The target is a helix-turn-helix protein from Collimonas, and the sequence shown may be only one domain of it. Proteins with this fold commonly bind DNA.

Target sequence: MKNTDDFEKYTENANKLLDAVMARLDLKSDAALSRCLAVTPPVISKIRHGRTEIGAAMLISLHEASDLSIAELKIFLKSDGVSRMCDS

The binder is a nanobody of 118 residues, numbered here sequentially along the chain.

Starting design: QVQLVESGGGLVQPGGSLRLSCAASGFAVSEAVMNWYRQVPGQGLEWVTSIFSTDLAVYADSVKGRFTVSRDNPKSTVSLQMNSLKPEDTGVYYCMATPLDNPDEEHWGQGTQVTVSS

Computed backbone of the complex, before any changes:
Amino acid sequence: MKNTDDFEKYTENANKLLDAVMARLDLKSDAALSRCLAVTPPVISKIRHGRTEIGAAMLISLHEASDLSIAELKIFLKSDGVSRMCDS
Amino acid sequence: QVQLVESGGGLVQPGGSLRLSCAASGFAVSEAVMNWYRQVPGQGLEWVTSIFSTDLAVYADSVKGRFTVSRDNPKSTVSLQMNSLKPEDTGVYYCMATPLDNPDEEHWGQGTQVTVSS
């Protein structure tokens, strides 16, 4: 884990992505999400609390469940939200 | 050449509504992740919302339930409907596009001012 601020932004993005996917699929709990994505509930918990990233297998499961392309998922998850002050 | 132009900002009373528009040229909005950011006075840029090619939208907690993002692919536009506006929503709103085929590119508009004040 290289940069705490980068991982905090990733965690915020991951949480928002998971919540949006849950809402679209009408999944009402992380337990339901974990079954849908074929991961264990501790994996979801670790992602939500910034202890791990969404792995490749889970990205594929997200793609299959939501129709979002892998490219879109990676773009959103890695977005900084804010670059350092705008390039001059 | 890629260009994004925001419009629809203005002065509105608290509780009011505004609809922002982002007109895109030089690329297909269907082939990018489209985003809204805002610059709040005295703070850095704040992410507001993203909309994916499948129309799945993700929102910042501060705007969820009040703002709705949408896209119109034939018109090459993305819109942000802002309801129940609060003074803390005041800022310059920017449209940003990240193309799927070149995710290291960020294309930014010049912004549109939103002021929520009595």

All structures and outcomes here are computed, not measured: each effect is read by comparing how a structure prediction model scores the interfaces.

In the starting model, the nanobody lies across two target helices and the loops beside them. From its second binding loop (CDR2), Phe52 packs on the target's Leu17, Leu68, Glu72 and Phe76, Leu56 on Ala20, Arg24 and Leu68, and Val58 on Lys16 and Phe76. Ser53 hydrogen-bonds to Glu72 through both its backbone and its side chain. From the third loop (CDR3), Thr98 and Pro103 meet Ile75, while Leu100 meets Glu72. The framework helps too: Trp47 packs on Lys16 and Phe76, Leu45 on Val82, and Tyr37 on Gly81.

## Variant 1: positions 57 and 59

Q: Two CDR2 residues at the edge of the interface change together: Ala57→Lys + Tyr59→Ala. In the starting design, Ala57 only grazes the target's Ala20, and Tyr59 only grazes Lys16. What follows?

A: The pair is predicted to destabilize the complex by a large margin, so the starting design stands. The model no longer settles on a placement it trusts, which leaves no new contacts to read. Bulk and charge added at 57, or the aromatic ring lost at 59, could each be to blame; the pair cannot say which.

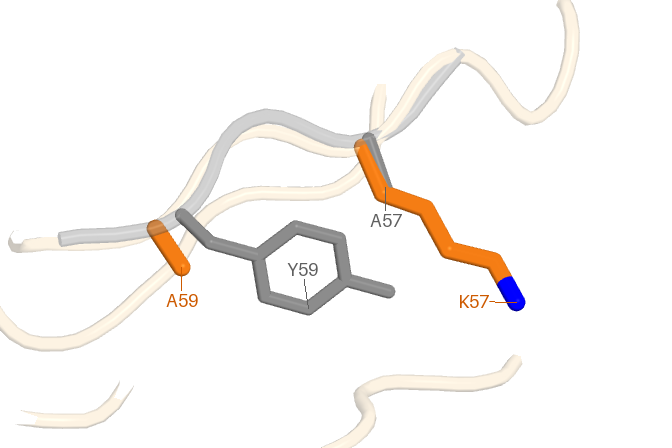
Close-up of the binder changes Ala57→Lys and Tyr59→Ala, with the old side chains in gray and the new ones in orange; no target residue is close enough to be drawn. Here and below, any dashes link polar atoms that lie close in one sampled model; a bond that most other predictions lack is treated as absent in the text.

## Variant 2: positions 99 and 103

Q: In CDR3, the change is Pro99→His + Pro103→Leu. Pro99 lightly touches the target's Ile75, and Pro103 packs on the same residue. Does this patch accept the new pair?

A: By the score, this variant is far inferior to the starting design, which is kept. Again there is no reliable pose. One likely factor is that histidine puts a polar group beside greasy Ile75, though the share of each change is unknown.

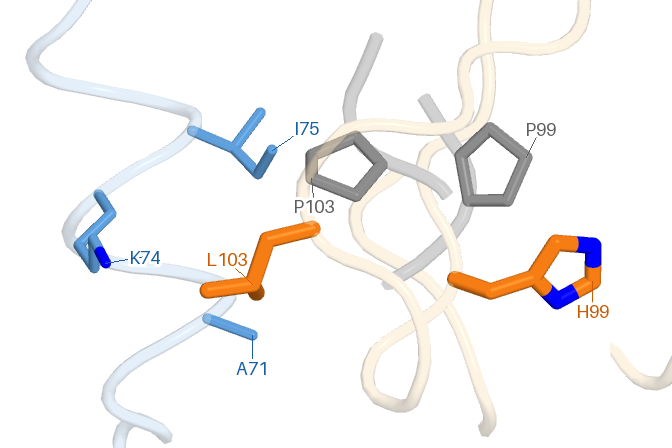
Close-up of the binder changes Pro99→His and Pro103→Leu, with the target's Ala71, Lys74 and Ile75.

## Variant 3: positions 58 and 100

Q: Now two nonpolar residues are exchanged for other nonpolar ones: Val58→Ile + Leu100→Val. Val58, in CDR2, packs on the target's Lys16 and Phe76; Leu100, in CDR3, packs on Glu72. Is anything gained?

A: Yes, this variant is expected to be a stronger binder, and both changes carry forward. Ile58 keeps the old contacts and adds Leu17 and Ala20, while Val100 still packs on Glu72. Nearby, Phe52 gains Leu73 and Thr54 loses Asp67. The larger nonpolar side chain at 58 probably helps, but the two changes were not separated.

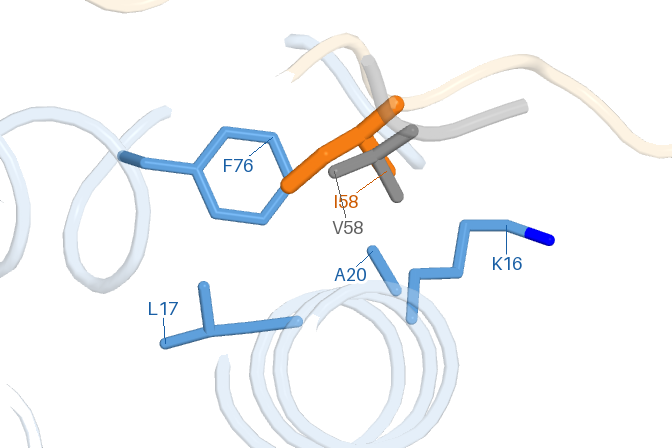
Close-up of the binder change Val58→Ile, with the target's Lys16, Leu17, Ala20 and Phe76.

## Variant 4: position 56

Q: Leu56 in CDR2 packs on the target's Ala20, Arg24 and Leu68. What does an aromatic ring do here, with Leu56→Phe?

A: It is predicted to strengthen binding, and Phe56 joins the best design so far. The ring holds all three contacts and adds Val21. Elsewhere, Trp108 of the binder now packs on Gly81 and Arg84, although the backbone hydrogen bond from Thr54 to Arg24 is lost. A likely reason is that a larger nonpolar side chain covers more of this mostly nonpolar patch.

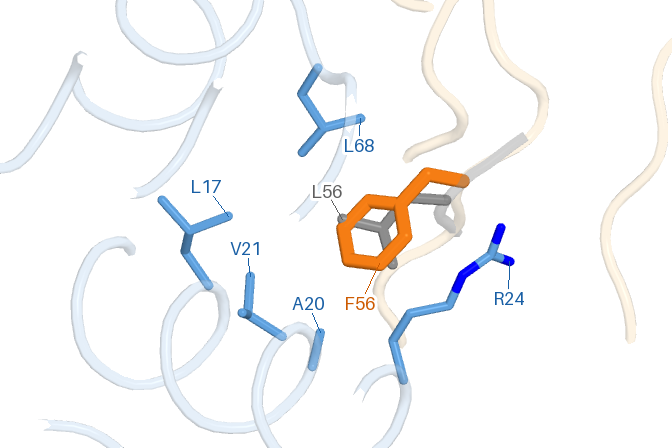
Close-up of the binder change Leu56→Phe, with the target's Leu17, Ala20, Val21, Arg24 and Leu68.

## Variant 5: positions 57 and 99

Q: The next variant combines Ala57→Val + Pro99→Ser. In the best design so far, Ala57 has no steady contact with the target, and Pro99 just brushes Ile75. Can such lightly engaged positions matter?

A: Apparently so: the pair is predicted to weaken binding severely, and it is dropped. The model offers no dependable pose to explain why. Extra bulk at 57 and a polar side chain near Ile75 are both plausible causes, and neither is isolated.

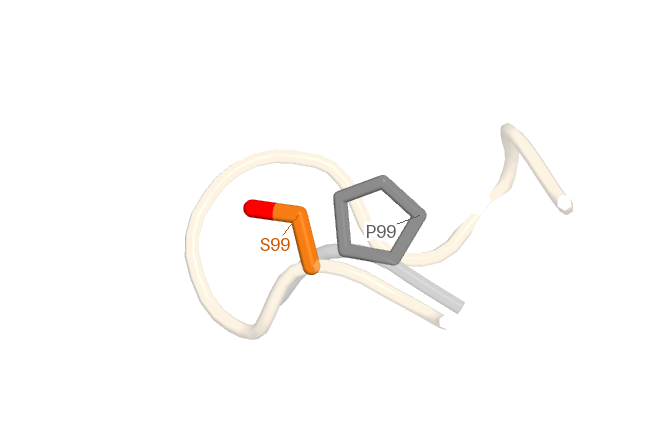
Close-up of the binder change Pro99→Ser; no target residue is close enough to be drawn.

## Variant 6: positions 52 and 53

Q: Two central CDR2 residues change: Phe52→Tyr + Ser53→Gly. Phe52 packs on the target's Leu68, Glu72, Leu73 and Phe76, while Ser53 hydrogen-bonds to Glu72 through backbone and side chain. How much of this can be altered?

A: The complex is predicted to be strongly destabilized, so the best design so far is unchanged. No trustworthy placement remains. Glycine has no side chain with which to keep the second hydrogen bond, and tyrosine brings a polar hydroxyl to a largely nonpolar site; either could contribute.

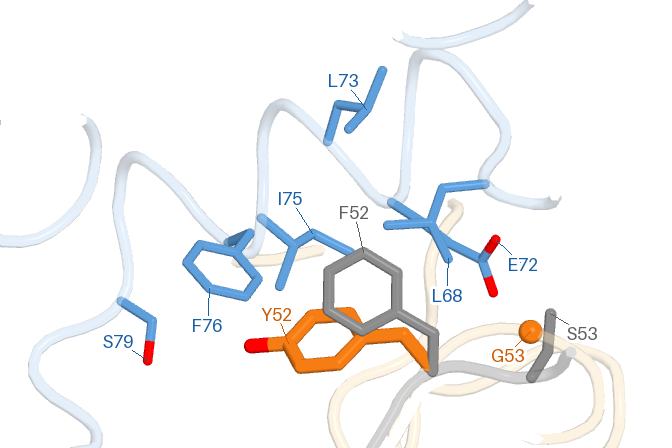
Close-up of the binder changes Phe52→Tyr and Ser53→Gly, with the target's Leu68, Glu72, Leu73, Ile75, Phe76 and Ser79.

## Variant 7: position 100

Q: Val100 in CDR3 packs on the target's Glu72. Is a smaller nonpolar side chain enough, as in Val100→Ala?

A: Not according to the model, which expects a weaker binder; valine stays. Ala100 makes only slight contact with Glu72 and Ile75. The simplest inference is that alanine is too small to fill the space.

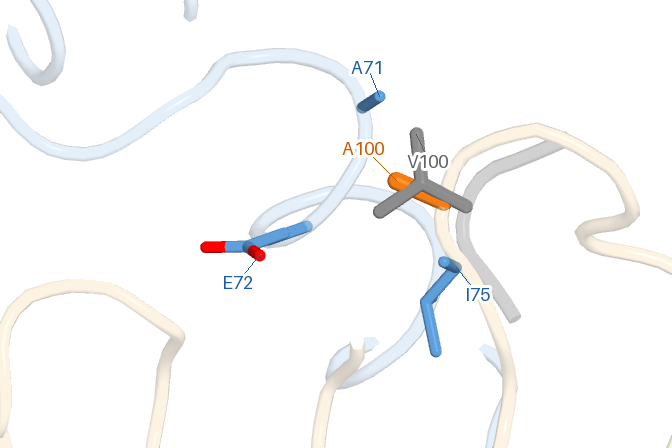
Close-up of the binder change Val100→Ala, with the target's Ala71, Glu72 and Ile75.

## Variant 8: position 56

Q: Phe56 packs on the target's Ala20, Val21, Arg24 and Leu68. Phe56→Tyr keeps the ring and adds one hydroxyl. Is that a small matter?

A: It is a large one in the prediction: the variant is far inferior by the score, and phenylalanine is retained. No confident arrangement is found, so the contacts cannot show the cause. The likely problem is a polar hydroxyl brought to a patch that is mostly nonpolar.

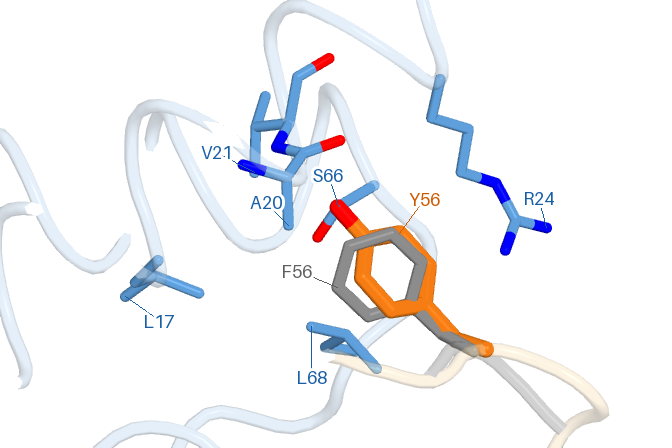
Close-up of the binder change Phe56→Tyr, with the target's Leu17, Ala20, Val21, Arg24, Ser66 and Leu68.

## Variant 9: position 56

Q: At the same site, Phe56→Met removes the ring but stays nonpolar. Phe56 still packs on the target's Ala20, Val21, Arg24 and Leu68. Will a flexible side chain serve as well?

A: The variant is predicted to weaken binding, so Phe56 remains. Met56 meets the same four target residues, and the only listed loss is the contact between the binder's Phe52 and Leu73. The contacts explain little; perhaps the flexible chain fills the patch less well than a rigid ring.

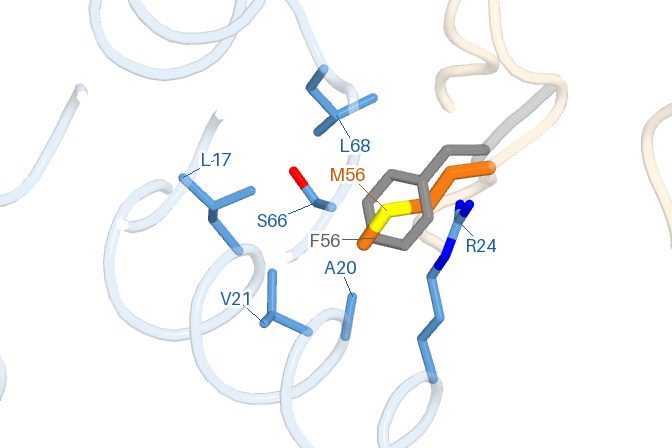
Close-up of the binder change Phe56→Met, with the target's Leu17, Ala20, Val21, Arg24, Ser66 and Leu68.

## Variant 10: positions 53 and 56

Q: Here Ser53→Gln + Phe56→Tyr are made together. Ser53 forms its two hydrogen bonds to the target's Glu72, and Phe56 covers Ala20, Val21, Arg24 and Leu68. Could the glutamine offset the tyrosine?

A: There is no sign of it. The pair is predicted to destabilize the complex greatly, without a usable pose, and is set aside. Tyr56 alone already had a large cost, so this result says little about Gln53.

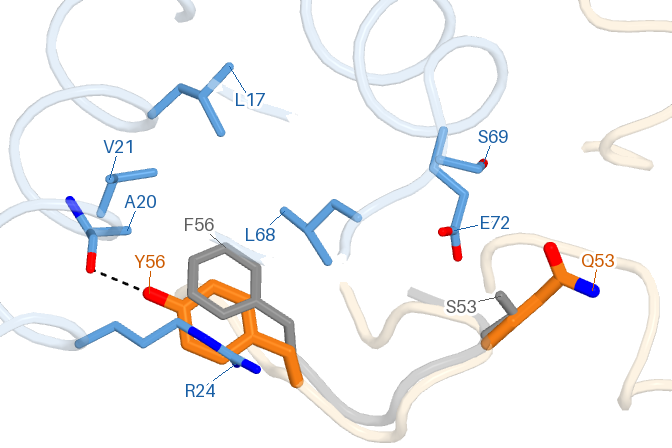
Close-up of the binder changes Ser53→Gln and Phe56→Tyr, with the target's Leu17, Ala20, Val21, Arg24, Leu68, Ser69 and Glu72.

## Variant 11: positions 99 and 106

Q: Two CDR3 residues change: Pro99→Leu + Glu106→Tyr. Pro99 brushes the target's Ile75, and Glu106 lies loosely near Ser79, Asp80, Gly81 and Ser83. What might the pair bring?

A: The variant is superior by the score, and both changes are carried forward. The side chain of Tyr106 hydrogen-bonds to the backbone of Asp80 and packs on Asp80 and Arg84; Leu99 still only skims Ile75. Phe56 also gains Leu17, and Trp108 gains Met85. Removing a negative charge near Asp80 probably helps, though the pair leaves the credit shared.

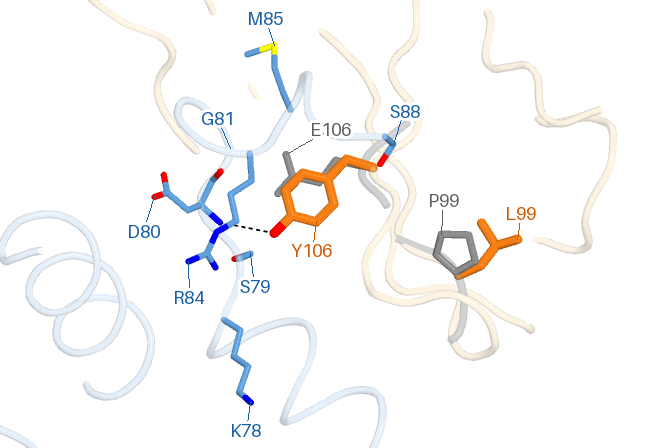
Close-up of the binder changes Pro99→Leu and Glu106→Tyr, with the target's Lys78, Ser79, Asp80, Gly81, Arg84, Met85 and Ser88.

## Variant 12: positions 100 and 104

Q: The change is Val100→Glu + Asp104→Ser, both in CDR3. Val100 packs on the target's Glu72, and Asp104 has no steady contact. How does an acid fare at 100?

A: This is expected to be a weaker binder, and the best design so far holds. Glu100 packs on Ala71 and Glu72, Ser104 still touches nothing steadily, and Tyr106 loses Arg84. Repulsion between Glu100 and the target's Glu72, both negative, is the likely cause, although Ser104 was not tested apart.

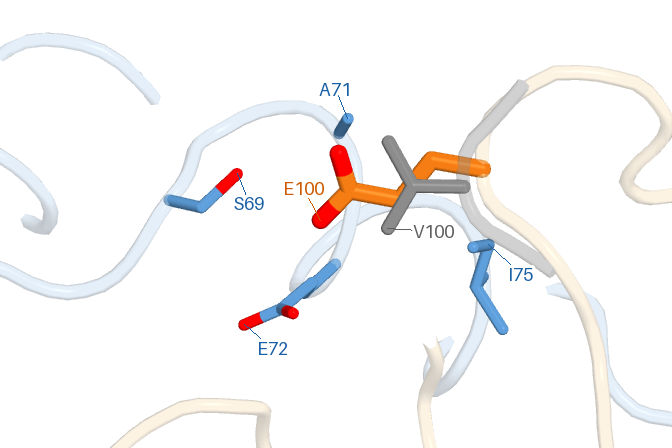
Close-up of the binder change Val100→Glu, with the target's Ser69, Ala71, Glu72 and Ile75.

## Variant 13: position 50

Q: Ser50 in CDR2 packs on the target's Phe76. What happens with a larger polar side chain, Ser50→Asn?

A: Binding is predicted to weaken, and serine is kept. Asn50 still packs on Phe76, but its neighbors shift: Phe52 loses Leu73, and Phe56 trades Leu17 for Ser66. Asparagine's extra size may be what disturbs them.

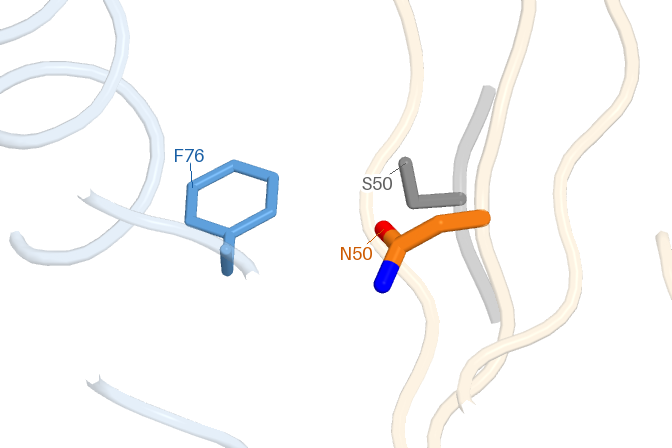
Close-up of the binder change Ser50→Asn, with the target's Phe76.

## Variant 14: position 56

Q: Phe56 now packs on the target's Leu17, Ala20, Val21, Arg24 and Leu68. With a positive arginine in reach, might Phe56→Glu pay off?

A: The prediction is strongly against it: the complex is much destabilized, and Phe56 stays. Glu56 does form a salt bridge with Arg24 and still packs on Leu68, but Leu17, Ala20 and Val21 are lost. Farther away, Tyr106 loses Arg84 and Trp108 loses Met85. One salt bridge probably cannot repay the nonpolar contact given up.

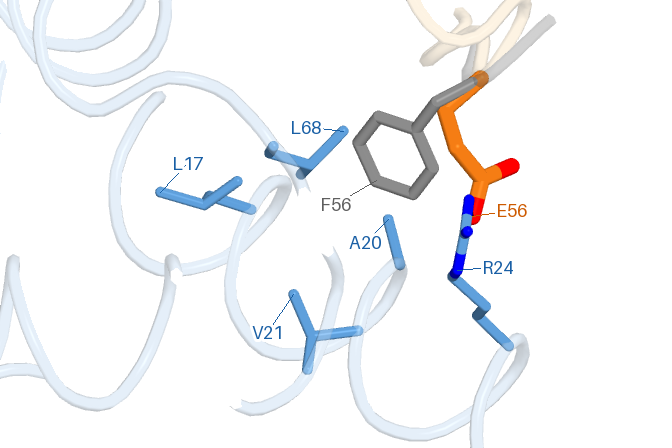
Close-up of the binder change Phe56→Glu, with the target's Leu17, Ala20, Val21, Arg24 and Leu68.

## Variant 15: positions 100 and 106

Q: In CDR3, Val100→Leu + Tyr106→Asn are combined. Val100 packs on the target's Glu72; Tyr106 hydrogen-bonds to the backbone of Asp80 and packs on Asp80 and Arg84. Does the interface hold its strength?

A: The variant is inferior by the score and is not adopted. Leu100 packs on Glu72 and also Ile75, but Asn106 has no steady contact. Phe56 loses Leu17, and Trp108 loses Gly81. Losing the tyrosine's contacts is the likelier cause, but the pair does not prove it.

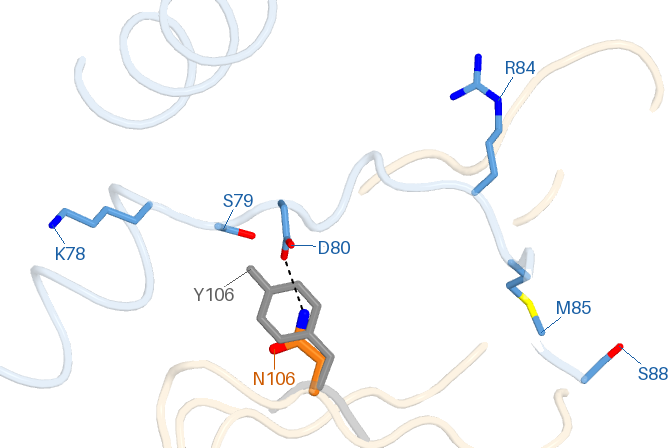
Close-up of the binder change Tyr106→Asn, with the target's Lys78, Ser79, Asp80, Arg84, Met85 and Ser88.

## Variant 16: positions 53 and 59

Q: CDR2 takes Ser53→Asp + Tyr59→Arg. Ser53 hydrogen-bonds to the target's Glu72 by backbone and side chain, and Tyr59 sits lightly near Lys16. What do the two charges do?

A: They are predicted to weaken binding by a wide margin, and neither is kept. Asp53 retains only the backbone hydrogen bond, and Arg59 finds no steady contact. Val100 moves from Glu72 to Ala71, and Phe56 loses Leu17. Like charges meet at both sites, Asp53 near Glu72 and Arg59 near Lys16, which may explain the drop.

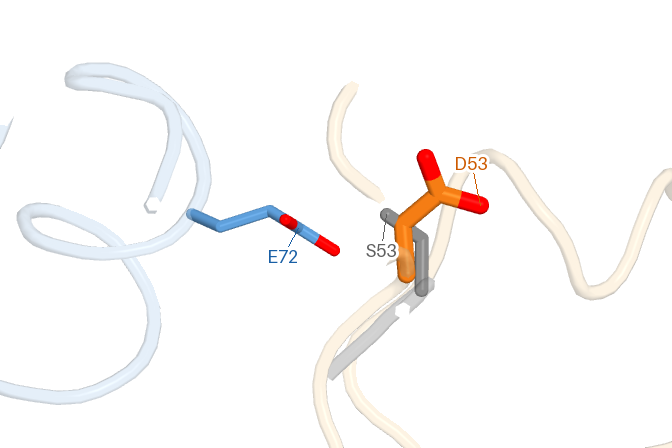
Close-up of the binder change Ser53→Asp, with the target's Glu72.

## Variant 17: positions 52 and 53

Q: The change is Phe52→Tyr + Ser53→His. Phe52 packs on the target's Leu68, Glu72, Leu73 and Phe76, and Ser53 makes its two hydrogen bonds to Glu72. Can histidine stand in for serine here?

A: This variant is expected to be a much weaker binder, so both original residues stay. The model gives no pose worth interpreting. Tyrosine's hydroxyl in a largely nonpolar site and histidine's bulk in place of small serine are both possible causes.

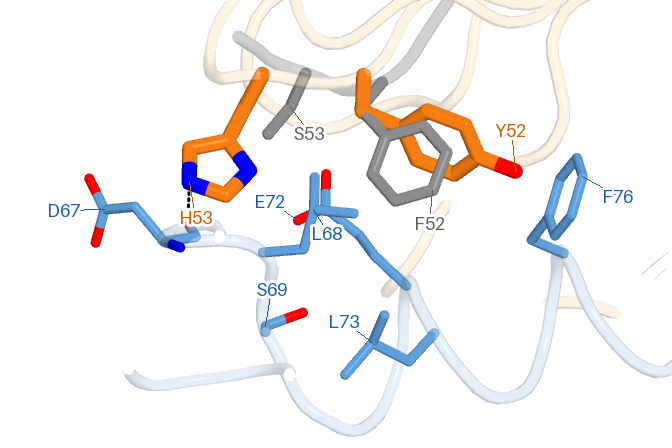
Close-up of the binder changes Phe52→Tyr and Ser53→His, with the target's Asp67, Leu68, Ser69, Glu72, Leu73 and Phe76.

## Variant 18: position 52

Q: Phe52 changes alone, with Phe52→Asp. It packs on the target's Leu68, Glu72, Leu73 and Phe76. What does a small acid do in its place?

A: It is predicted to destabilize the complex severely, and Phe52 is retained. No firm pose emerges. The likely reason is plain: a negative charge replaces a large nonpolar ring, close to the target's own Glu72.

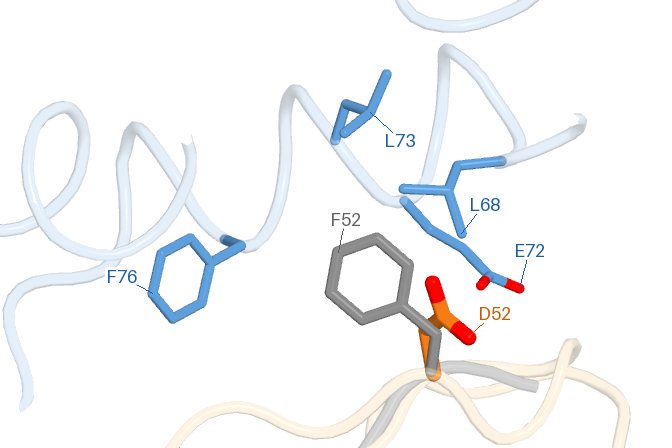
Close-up of the binder change Phe52→Asp, with the variant laid onto the earlier design's pose and the target's Leu68, Glu72, Leu73 and Phe76.

## The best design overall

The best design is the one reached with variant 11. It carries Leu56→Phe, Val58→Ile, Pro99→Leu, Leu100→Val and Glu106→Tyr, and is predicted to bind far more strongly than the start.

Final design: QVQLVESGGGLVQPGGSLRLSCAASGFAVSEAVMNWYRQVPGQGLEWVTSIFSTDFAIYADSVKGRFTVSRDNPKSTVSLQMNSLKPEDTGVYYCMATLVDNPDEYHWGQGTQVTVSS

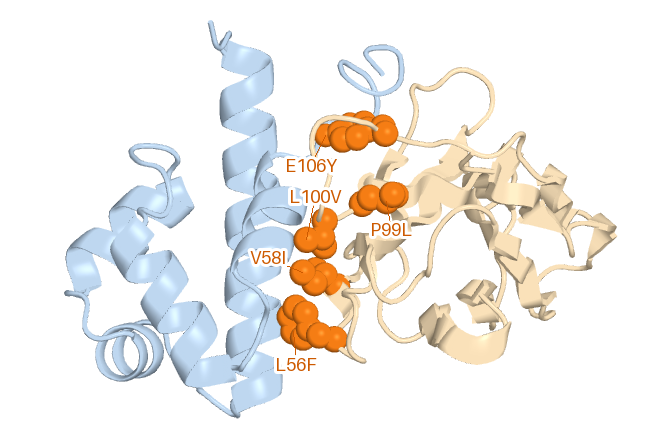
The whole final complex, with the target in pale blue, the binder in pale orange, and the side chains that differ from the start as orange spheres.

## What this target wants from a binder

The predictions favor a nonpolar CDR2 surface against the target's two helices. Position 56 is the clearest case: phenylalanine is preferred to leucine and methionine, while tyrosine and glutamate are costly even alone. Position 52 also calls for phenylalanine; aspartate alone fails badly, and tyrosine appears only in failed pairs. Isoleucine at 58 is favored, though it arrived with Val100.

Beside the target's Glu72, the predictions favor a small serine at 53 that bonds through backbone and side chain. Glycine, glutamine, aspartate and histidine all accompany large losses there, but always with a second change. At 100, valine suits the site: alanine alone is weaker, and glutamate adds a like charge. Leucine at 100 is less clear, having been tested only in pairs.

At 106, tyrosine reaches the loop around the target's Asp80 and Arg84, and is favored over glutamate and asparagine, again only in pairs. Serine at 50 is better left small. Positions 57, 59, 99 and 103 deserve caution despite mostly light contacts, since pairs that alter them often fail; leucine at 99 is the exception, in a favored pair. Above all, avoid polar or charged groups against the nonpolar helix faces, and acids near Glu72.